# Minibinder swaps against a 5'-nucleotidase C-terminal domain-containing protein

The target was a 5'-nucleotidase C-terminal domain-containing protein from Armatimonadota.

Target sequence: MKGLGIALGLWAAACLWSPQAAWSQQPAPRVSVTVTEELTTRNVRTEESNLASLIADAIRAVDKSEVALIAATSFADVTLPKGDIRADDVLRALVFRGDTVVVMRLTGAQIKRALEHALSLYPARSAAFLQVSGLTVTVDPTADRNARIQSVRVGKDPLDESRTYKVAMPSPLAGGALVYTKAWSRDDIERDTRKTIEEAVREYLASNPEISPKSGERIVFKR

Starting minibinder: MESKRAIELIEIIIKAIKSKFGKDIGKKIKKLLKEYYKLIFKKDKEALDKLEEELDDDQLEVLFLAQFLVFVGKNEEKMEKAIEKIFEELQ

Here is the predicted structure of the unmutated complex.
């Protein structure tokens, strides 16, 4: 609290993002999905993770957002074999299950700034590394900091830096956790959906009983 | 949140940061957090970029984690999990 407590004054403005719905209900009836490849968060701090991608897809689906962003610090190190798995198995990868899904309105310039921040420590592992849904990002890891993002597509379209996008993310990240206050502020929040990420994941898996997860397609490092 | 437990958890994190990076880095991170939030309040994005460009990778990661701890510090359960993640990062 002493050296780090000074920032709590600024933090008070974010207290509206209470995780009141954070405590888990007892697990819903077991949701089982068929997965065609191993799911893992093993390298979630340095590269695309197909398990994190699945969770980002669940977040994006909540309010039919165009993009979802979720930081590596949200994930535990989990590897699930292919075959039939349960929602509870997927949720073991999620450290902060009770965070809510927040919808942001961000310009393409803000999204690019966040992606550059996410890569600021590469190739070192970073809690701030972003996992994504709805984006394809090409990275030059040898470029200078803040110049590593070579191209971004939202869906099939190039990122338009002046356009405003609907972007979903966990409530702490929306508030600027992990120094994302450089890319956005509370003023960029459209709304807190109040749906927990756990609920989002369970609903997504219930609607998608067969999952074919891939890696290396959303975040592509130039050689 | 000012619970006795939250204070204890914050002190554990500060001790871990000092143990890994020394006492001088803890003072530097405190100073960096003050300057960082001053620039946020002013909405000075160009100065924030410049500040971040002057930090080395270890200073950036510690700033990220320390700011994350401040952000989640009002929720005791999140605080405990945040401390676990920080210990993992400091290994």
């Amino acid at each position: 609290m002493k050296g780090l407590g000074i920032a709590l004054g600024l933090w008070a403005a974010a207290c509206l993002w209470s995780p009141q719905a954070a405590w888990s209900q007892q697990p819903a009836p077991r949701v089982s999905v068929t997965v065609t490849e191993e799911l893992t968060t093993r390298n979630v701090r340095t590269e695309e993770s197909n398990l994190a991608s699945l969770i980002a897809d669940a977040i994006r689906a909540v309010d039919k957002s165009e993009v979802a962003l979720i930081a590596a610090t949200s994930f535990a190190d989990v590897t699930l074999p292919k075959g039939d798995i349960r929602a509870d198995d997927v949720l073991r990868a999620l450290v902060f299950r009770g965070d809510t899904v927040v919808v942001m309105r961000l310009t393409g310039a803000q999204i690019k700034r966040a992606l550059e921040h996410a890569l600021s420590l590469y190739p070192a592992r970073s809690a701030a590394f972003l996992q994504v849904s709805g984006l394809t990002v090409t990275v030059d890891p040898t470029a200078d900091r803040n110049a590593r993002i070579q191209s971004v597509r939202v869906g099939k379209d190039p990122l338009d830096e002046s356009r405003t996008y609907k972007v979903a993310m966990p409530s702490p990240l929306a508030g600027g956790a992990l120094v994302y206050t450089k890319a956005w502020s509370r003023d960029d929040i459209e709304r807190d959906t109040r749906k927990t990420i756990e609920e989002a994941v369970r609903e997504y898996l219930a609607s998608n009983p067969e999952i074919s997860p891939k890696s290396g397609e959303r975040i592509v490092f130039k050689r | 949140m000012e619970s006795k437990r939250a204070i204890e958890l914050i002190e554990i994190i500060i001790k871990a940061i000092k143990s890994k990076f020394g006492k001088d880095i803890g003072k530097k991170i405190k100073k960096l957090l003050k300057e960082y939030y001053k620039l946020i309040f002013k909405k000075d994005k160009e100065a924030l970029d410049k500040l971040e460009e002057e930090l080395d990778d270890d200073q950036l990661e510690v700033l990220f984690l320390a700011q994350f701890l401040v952000f989640v510090g009002k929720n005791e359960e999140k605080m405990e999990k945040a401390i676990e993640k920080i210990f993992e990062e400091l290994q």

All structures here were computed, and each verdict on binding is a prediction drawn from them, not a measurement.

## The binder's helix 4 and its neighbours

The first mutant, F71T, was predicted to boost binding. On the binder's helix 4, Phe71 had lain across the target's Pro172, Gly175 and Ala177. Threonine kept only Ala177, while the binder's neighbouring Val72 picked up Pro172, so a smaller side chain may have let the helix settle more comfortably. This mutant became the template, the best design so far and the base for further swaps.

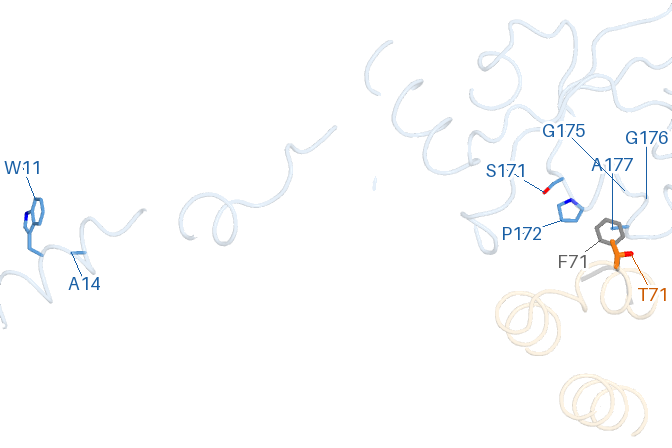
F71T beside the target's Pro172, Gly175 and Ala177, with the old side chain in gray, the new one in orange and target residues in blue. Each close-up shows one of several predicted models, with close polar atoms joined by dashes; a bond that most other predictions lack is treated as absent in the text.

E52Q+K81R was expected to reduce affinity sharply. In the template, Glu52 on helix 3 formed a salt bridge with the target's Lys182, and Lys81 on helix 5 rested against the target's Val95 and Phe96. The mutant could not be placed reliably on the target. Neutralizing the bridge was a plausible cause, though the swaps were not separated, and neither was kept.

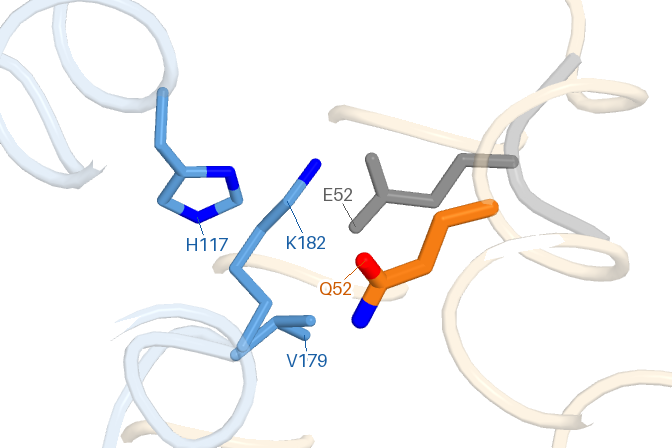
E52Q near the target's His117, Val179 and Lys182, with the mutant laid onto the template's pose.

E52R+K81G was also expected to be a much weaker binder, and it too had no trustworthy bound arrangement. Arginine would bring a positive charge toward the target's Lys182, while glycine would remove the packing against its Val95 and Phe96 and could loosen the binder's helix. Either might have done the damage.

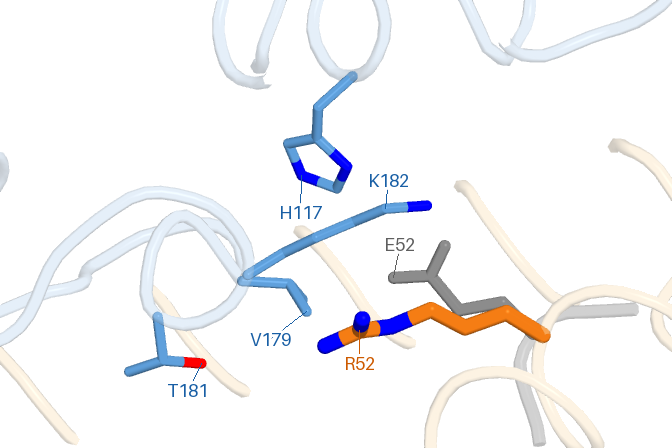
E52R with the target's His117, Val179, Thr181 and Lys182.

E61Y was predicted to diminish binding severely. The binder's Glu61, on helix 4, had leaned on the target's Leu121 and hydrogen-bonded to the backbone of its Ala127. With tyrosine, the model settled on no convincing complex. I suspect the ring was too bulky for a spot suited to a carboxylate.

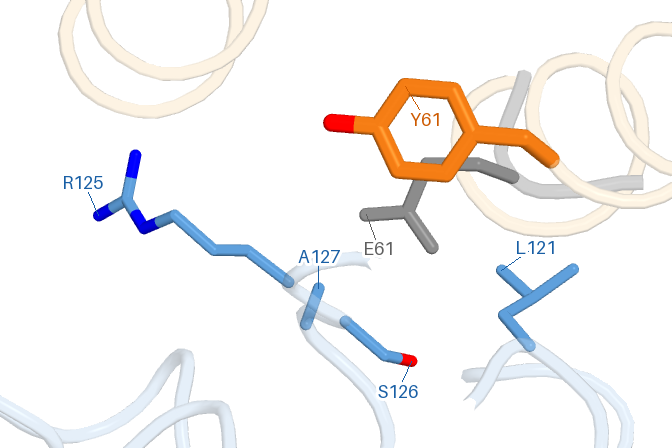
E61Y among the target's Leu121, Arg125, Ser126 and Ala127.

## The target's Val179 loop and Phe96 patch

Q67N was expected to reduce affinity and was not adopted. On helix 4, Gln67 had hydrogen-bonded to the target backbone at Leu178 and Val179 while packing against Ala177 and Val179. Asparagine preserved the hydrogen bonds but lost Ala177, and the binder's Glu52 stopped packing against the target's Lys182. Shorter by a methylene, the amide apparently filled this pose less well.

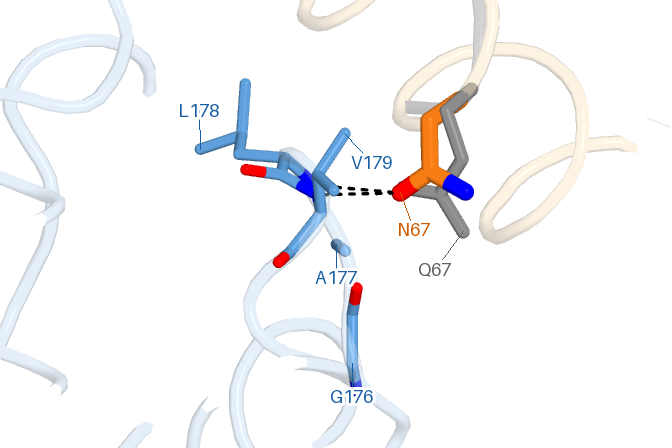
Q67N against the target loop from Gly176 to Val179.

I25A+G26V+K85Q was expected to be a weaker binder than the template. Binder positions 25 and 26, on helix 2, made no lasting target contact before or after. On helix 5, Lys85 had hydrogen-bonded to the backbone of the target's Phe75, close to the like charge of its Arg45, whereas glutamine lay against the target's Val95. The pose shifted, and the binder's Val72 left the target's Pro172. Any relief from charge repulsion seemed to be outweighed, but no single swap could be blamed.

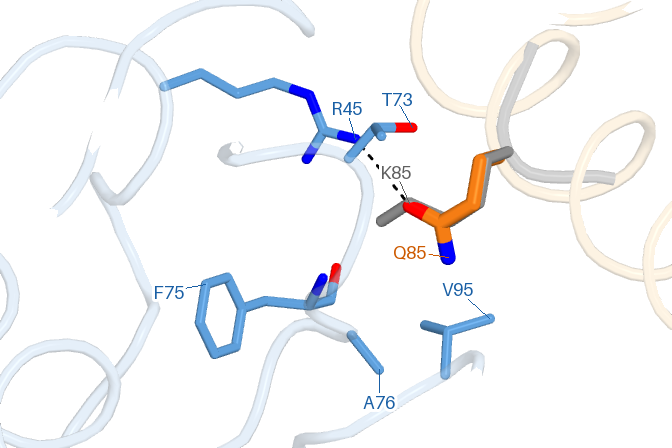
K85Q near the target's Arg45, Phe75 and Val95, with the template laid onto the mutant's pose.

L63R was predicted to diminish binding greatly. Leu63 on helix 4 had only grazed the target's Val179, yet the arginine mutant had no dependable docking position. Losing so slight a contact hardly explained that. More likely, a long, charged side chain was hard to accommodate beside the hydrophobic loop.

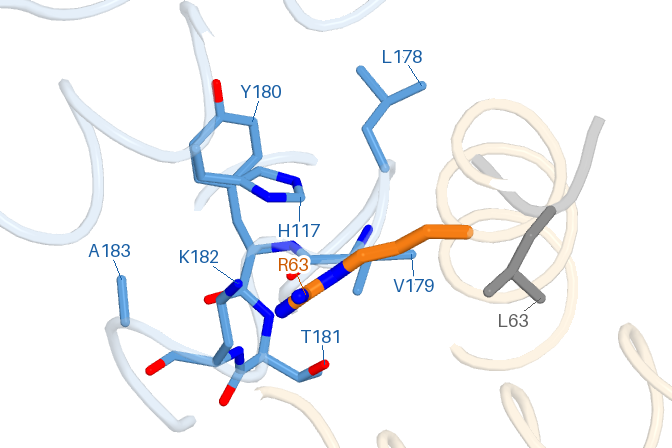
L63R near the target's His117, Val179 and Lys182, with the mutant laid onto the template's pose.

A82M was expected to reduce affinity, leaving the template unchanged. Ala82 on helix 5 had brushed the target's Phe96, and methionine added only a glancing touch on its Thr73. The extra bulk bought no firm packing, although these contacts did not explain the decline.

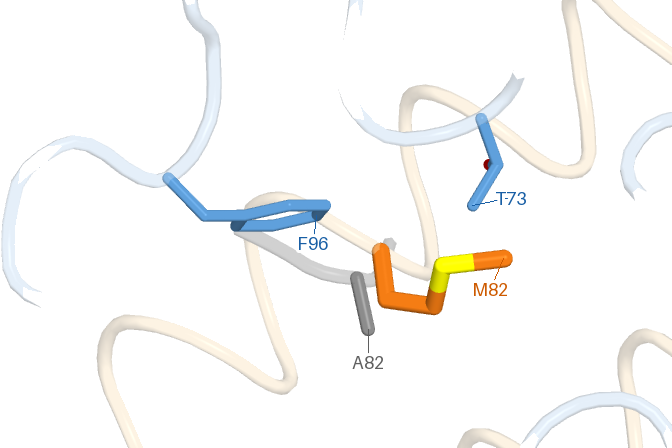
A82M by the target's Thr73 and Phe96, with the template laid onto the mutant's pose.

Q67N+F68A was predicted to boost binding greatly and became the template. On helix 4, Phe68 had spanned the target's Thr73, Phe96 and Leu178, of which alanine retained only Leu178. The binder's Asn67 kept the backbone hydrogen bonds to Leu178 and Val179 and packed against both. The binder shifted, and Arg5 on its helix 1 now met the target's Phe96 and Pro172 and formed a salt bridge with Asp99. In exchange, the binder's Tyr36, Glu52 and Val72 gave up packing against the target's Val179, Lys182 and Pro172, respectively.

Since Q67N alone had been unfavorable, removing the ring made the difference in the asparagine background, probably by allowing the new pose. F68A was not tried alone, so it remained unclear whether it needed its partner.

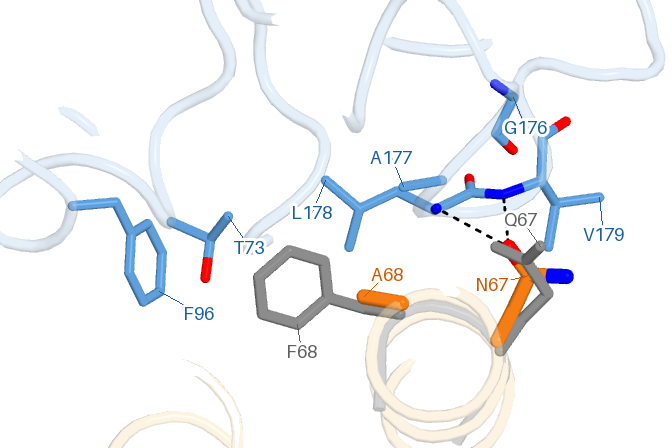
Q67N+F68A with the target's Thr73, Phe96, Leu178 and Val179.

## Around the target's Leu121 and Lys182

D57A+E61D+K78H was expected to enhance affinity, and all three swaps were carried forward. On helix 4, Ala57 stayed against the target's Leu121 but gave up the aspartate's salt bridge to Arg145. Asp61 held the hydrogen bond to the target's Ala127 backbone and gained packing against Leu121, while still touching Ser126 without hydrogen-bonding to it. Position 78 on helix 5 had no stable target contact in either form. Elsewhere, the binder's Ile12 reached the target's Thr73 as its Glu8 left the target's Val95. Shorter side chains may have improved the fit around Leu121, but the credit belonged to the set.

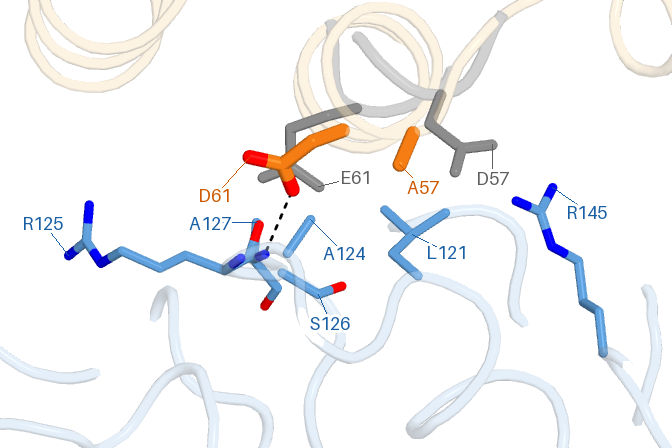
D57A and E61D with the target's Leu121, Ser126, Ala127 and Arg145.

E52L was predicted to diminish binding relative to this new template. The binder's Glu52 had paired with the target's Lys182, and leucine found no lasting partner. The binder's Asp61 gained a hydrogen bond to the target's Ser126, but Ile12 came away from the target's Thr73. Together with the glutamine and arginine mutants, this single swap suggested that the negative charge mattered.

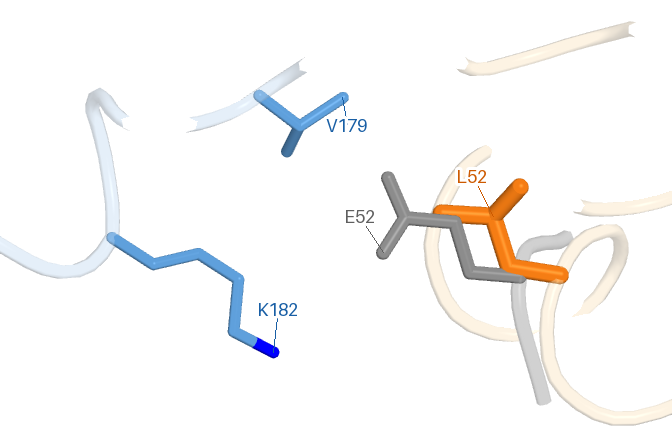
E52L beside the target's Val179 and Lys182.

A57R+L65I was expected to be a far weaker binder. On helix 4, Ala57 had sat against the target's Leu121 and Leu65 against its Ala127, but the mutant yielded no credible pose to compare. Arginine might have been repelled by the target's Arg145, or the beta-branched isoleucine might have fitted poorly. Both swaps were dropped.

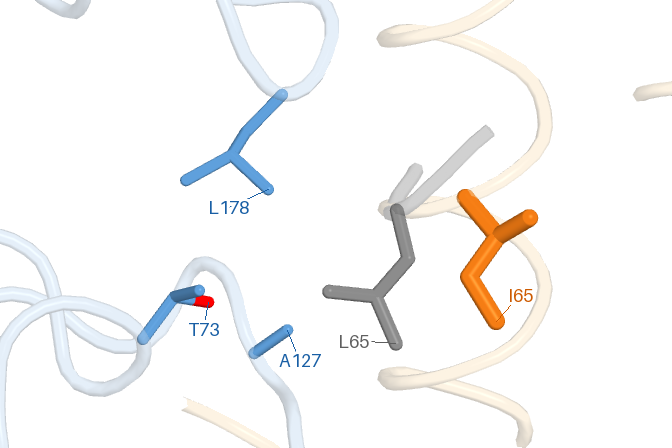
L65I near the target's Thr73, Ala127 and Leu178, with the mutant laid onto the template's pose.

## The periphery and the target's Leu178

E2T+K81E+F87V was expected to reduce affinity substantially. None of these binder positions, 2 in the N-terminal loop and 81 and 87 on helix 5, consistently touched the target before or after. Even so, the binder's Arg5, Ile12 and Asn67 lost their packing against the target's Pro172, Thr73 and Leu178, respectively. New contacts from the binder's Asp61, Thr71 and Val72 did not appear to compensate. The effect was presumably indirect, perhaps through the packing of the binder's own helices.

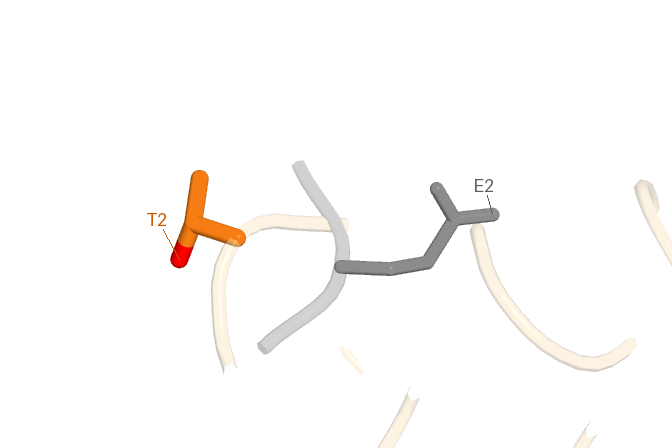
E2T, with no target residue close enough to be drawn.

Y36F+E53D+K85Q was predicted to diminish binding. On helix 2, phenylalanine lost the faint contact of Tyr36 with the target's Val179, and binder position 85 stayed unengaged. On helix 3, Asp53 formed a salt bridge with the target's Arg145 that Glu53 had not made, while the binder's Ile12 again lost the target's Thr73. The added bridge was not enough to carry the set.

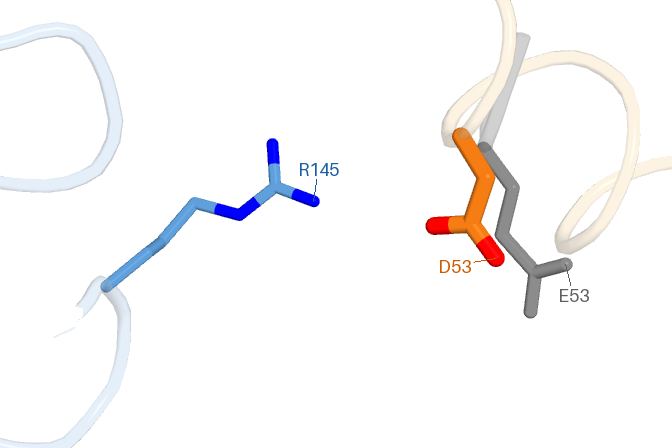
E53D with the target's Arg145.

With A68G, the design was expected to be a weaker binder. The methyl group of Ala68 had rested on the target's Leu178, whereas glycine only skimmed Ala177 and Leu178. The binder's Leu9, Ile12 and Asn67 lost packing against the target's Phe96, Thr73 and Leu178, respectively, though Arg5 gained some against the target's Asp99. Alanine stayed, seemingly small enough to permit the shifted pose while offering packing and helix stability that glycine could not.

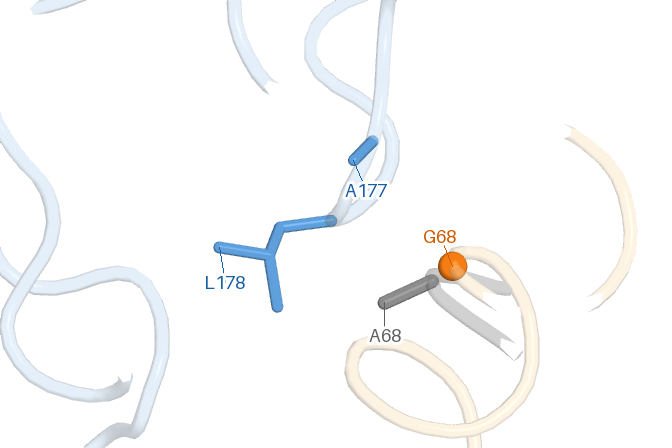
A68G beside the target's Ala177 and Leu178.

K81E on its own was expected to reduce affinity and was not kept. Neither lysine nor glutamate at this helix 5 position held a target contact, and the only change seen was the binder's Ile12 leaving the target's Thr73, so the cause was unclear. The penalty was smaller than for E2T+K81E+F87V, suggesting that one or both of the other swaps had added to it.

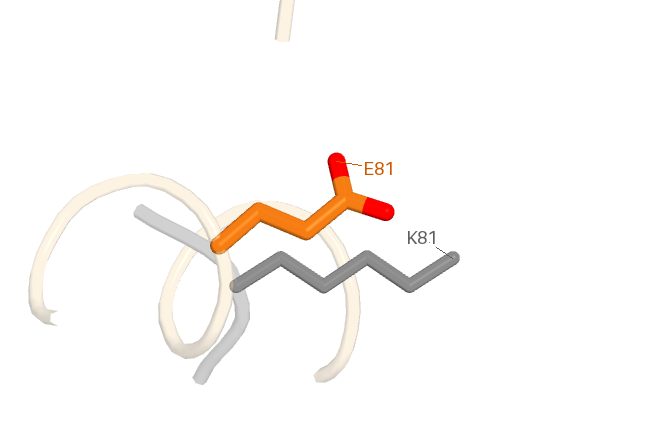
K81E, with no target residue near enough to show.

## The interface as a whole

The best design carried D57A+E61D+Q67N+F68A+F71T+K78H and was expected to be a much stronger binder than the starting design, with a confidently modelled interface.

Final sequence: MESKRAIELIEIIIKAIKSKFGKDIGKKIKKLLKEYYKLIFKKDKEALDKLEEELDADQLDVLFLANALVTVGKNEEHMEKAIEKIFEELQ

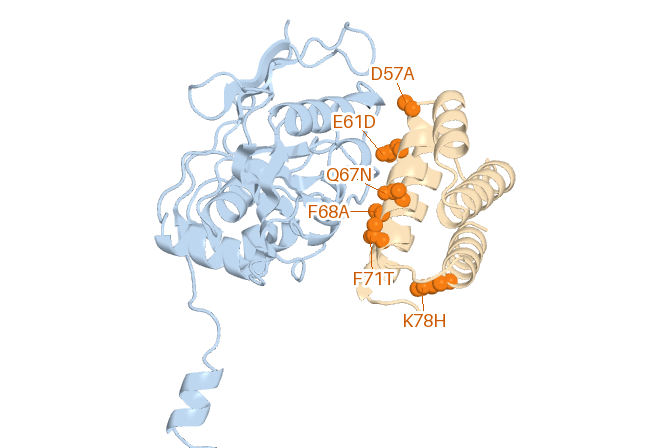
The whole final complex, with the target in pale blue, the binder in pale orange and side chains that differ from the start as orange spheres.

The predictions favored an interface built on the binder's helix 4. Its Phe64 lay among the target's His117, Leu121, Ala128, Leu178 and Val179, with Ala57 and Leu60 also covering Leu121 and Leu65 covering Ala127. Phe64 and Leu60 were never varied, so their importance was inferred from contacts alone. Short polar side chains met the target's backbone, the acid Asp61 at Ala127 and the amide Asn67 at Leu178 and Val179, although asparagine was favored only alongside Ala68.

Small side chains were preferred at binder positions 68 and 71, alanine and threonine respectively. In the final pose, helix 1 laid Arg5, Glu8 and Leu9 against the target's Phe96 and Ile12 against its Thr73, while Lys20 hydrogen-bonded to the target backbone at Arg125. Salt bridges joined the binder's Arg5 to the target's Asp99 and the binder's Glu52 to the target's Lys182.

On the binder, the predictions argued against removing the acid at 52, and against tyrosine at 61, arginine at 63, glycine at 68, glutamate at 81 or methionine at 82. They favored a compact, largely hydrophobic face on helix 4, with polar groups that reached the target's loop backbones and enough room for helix 1 to join in.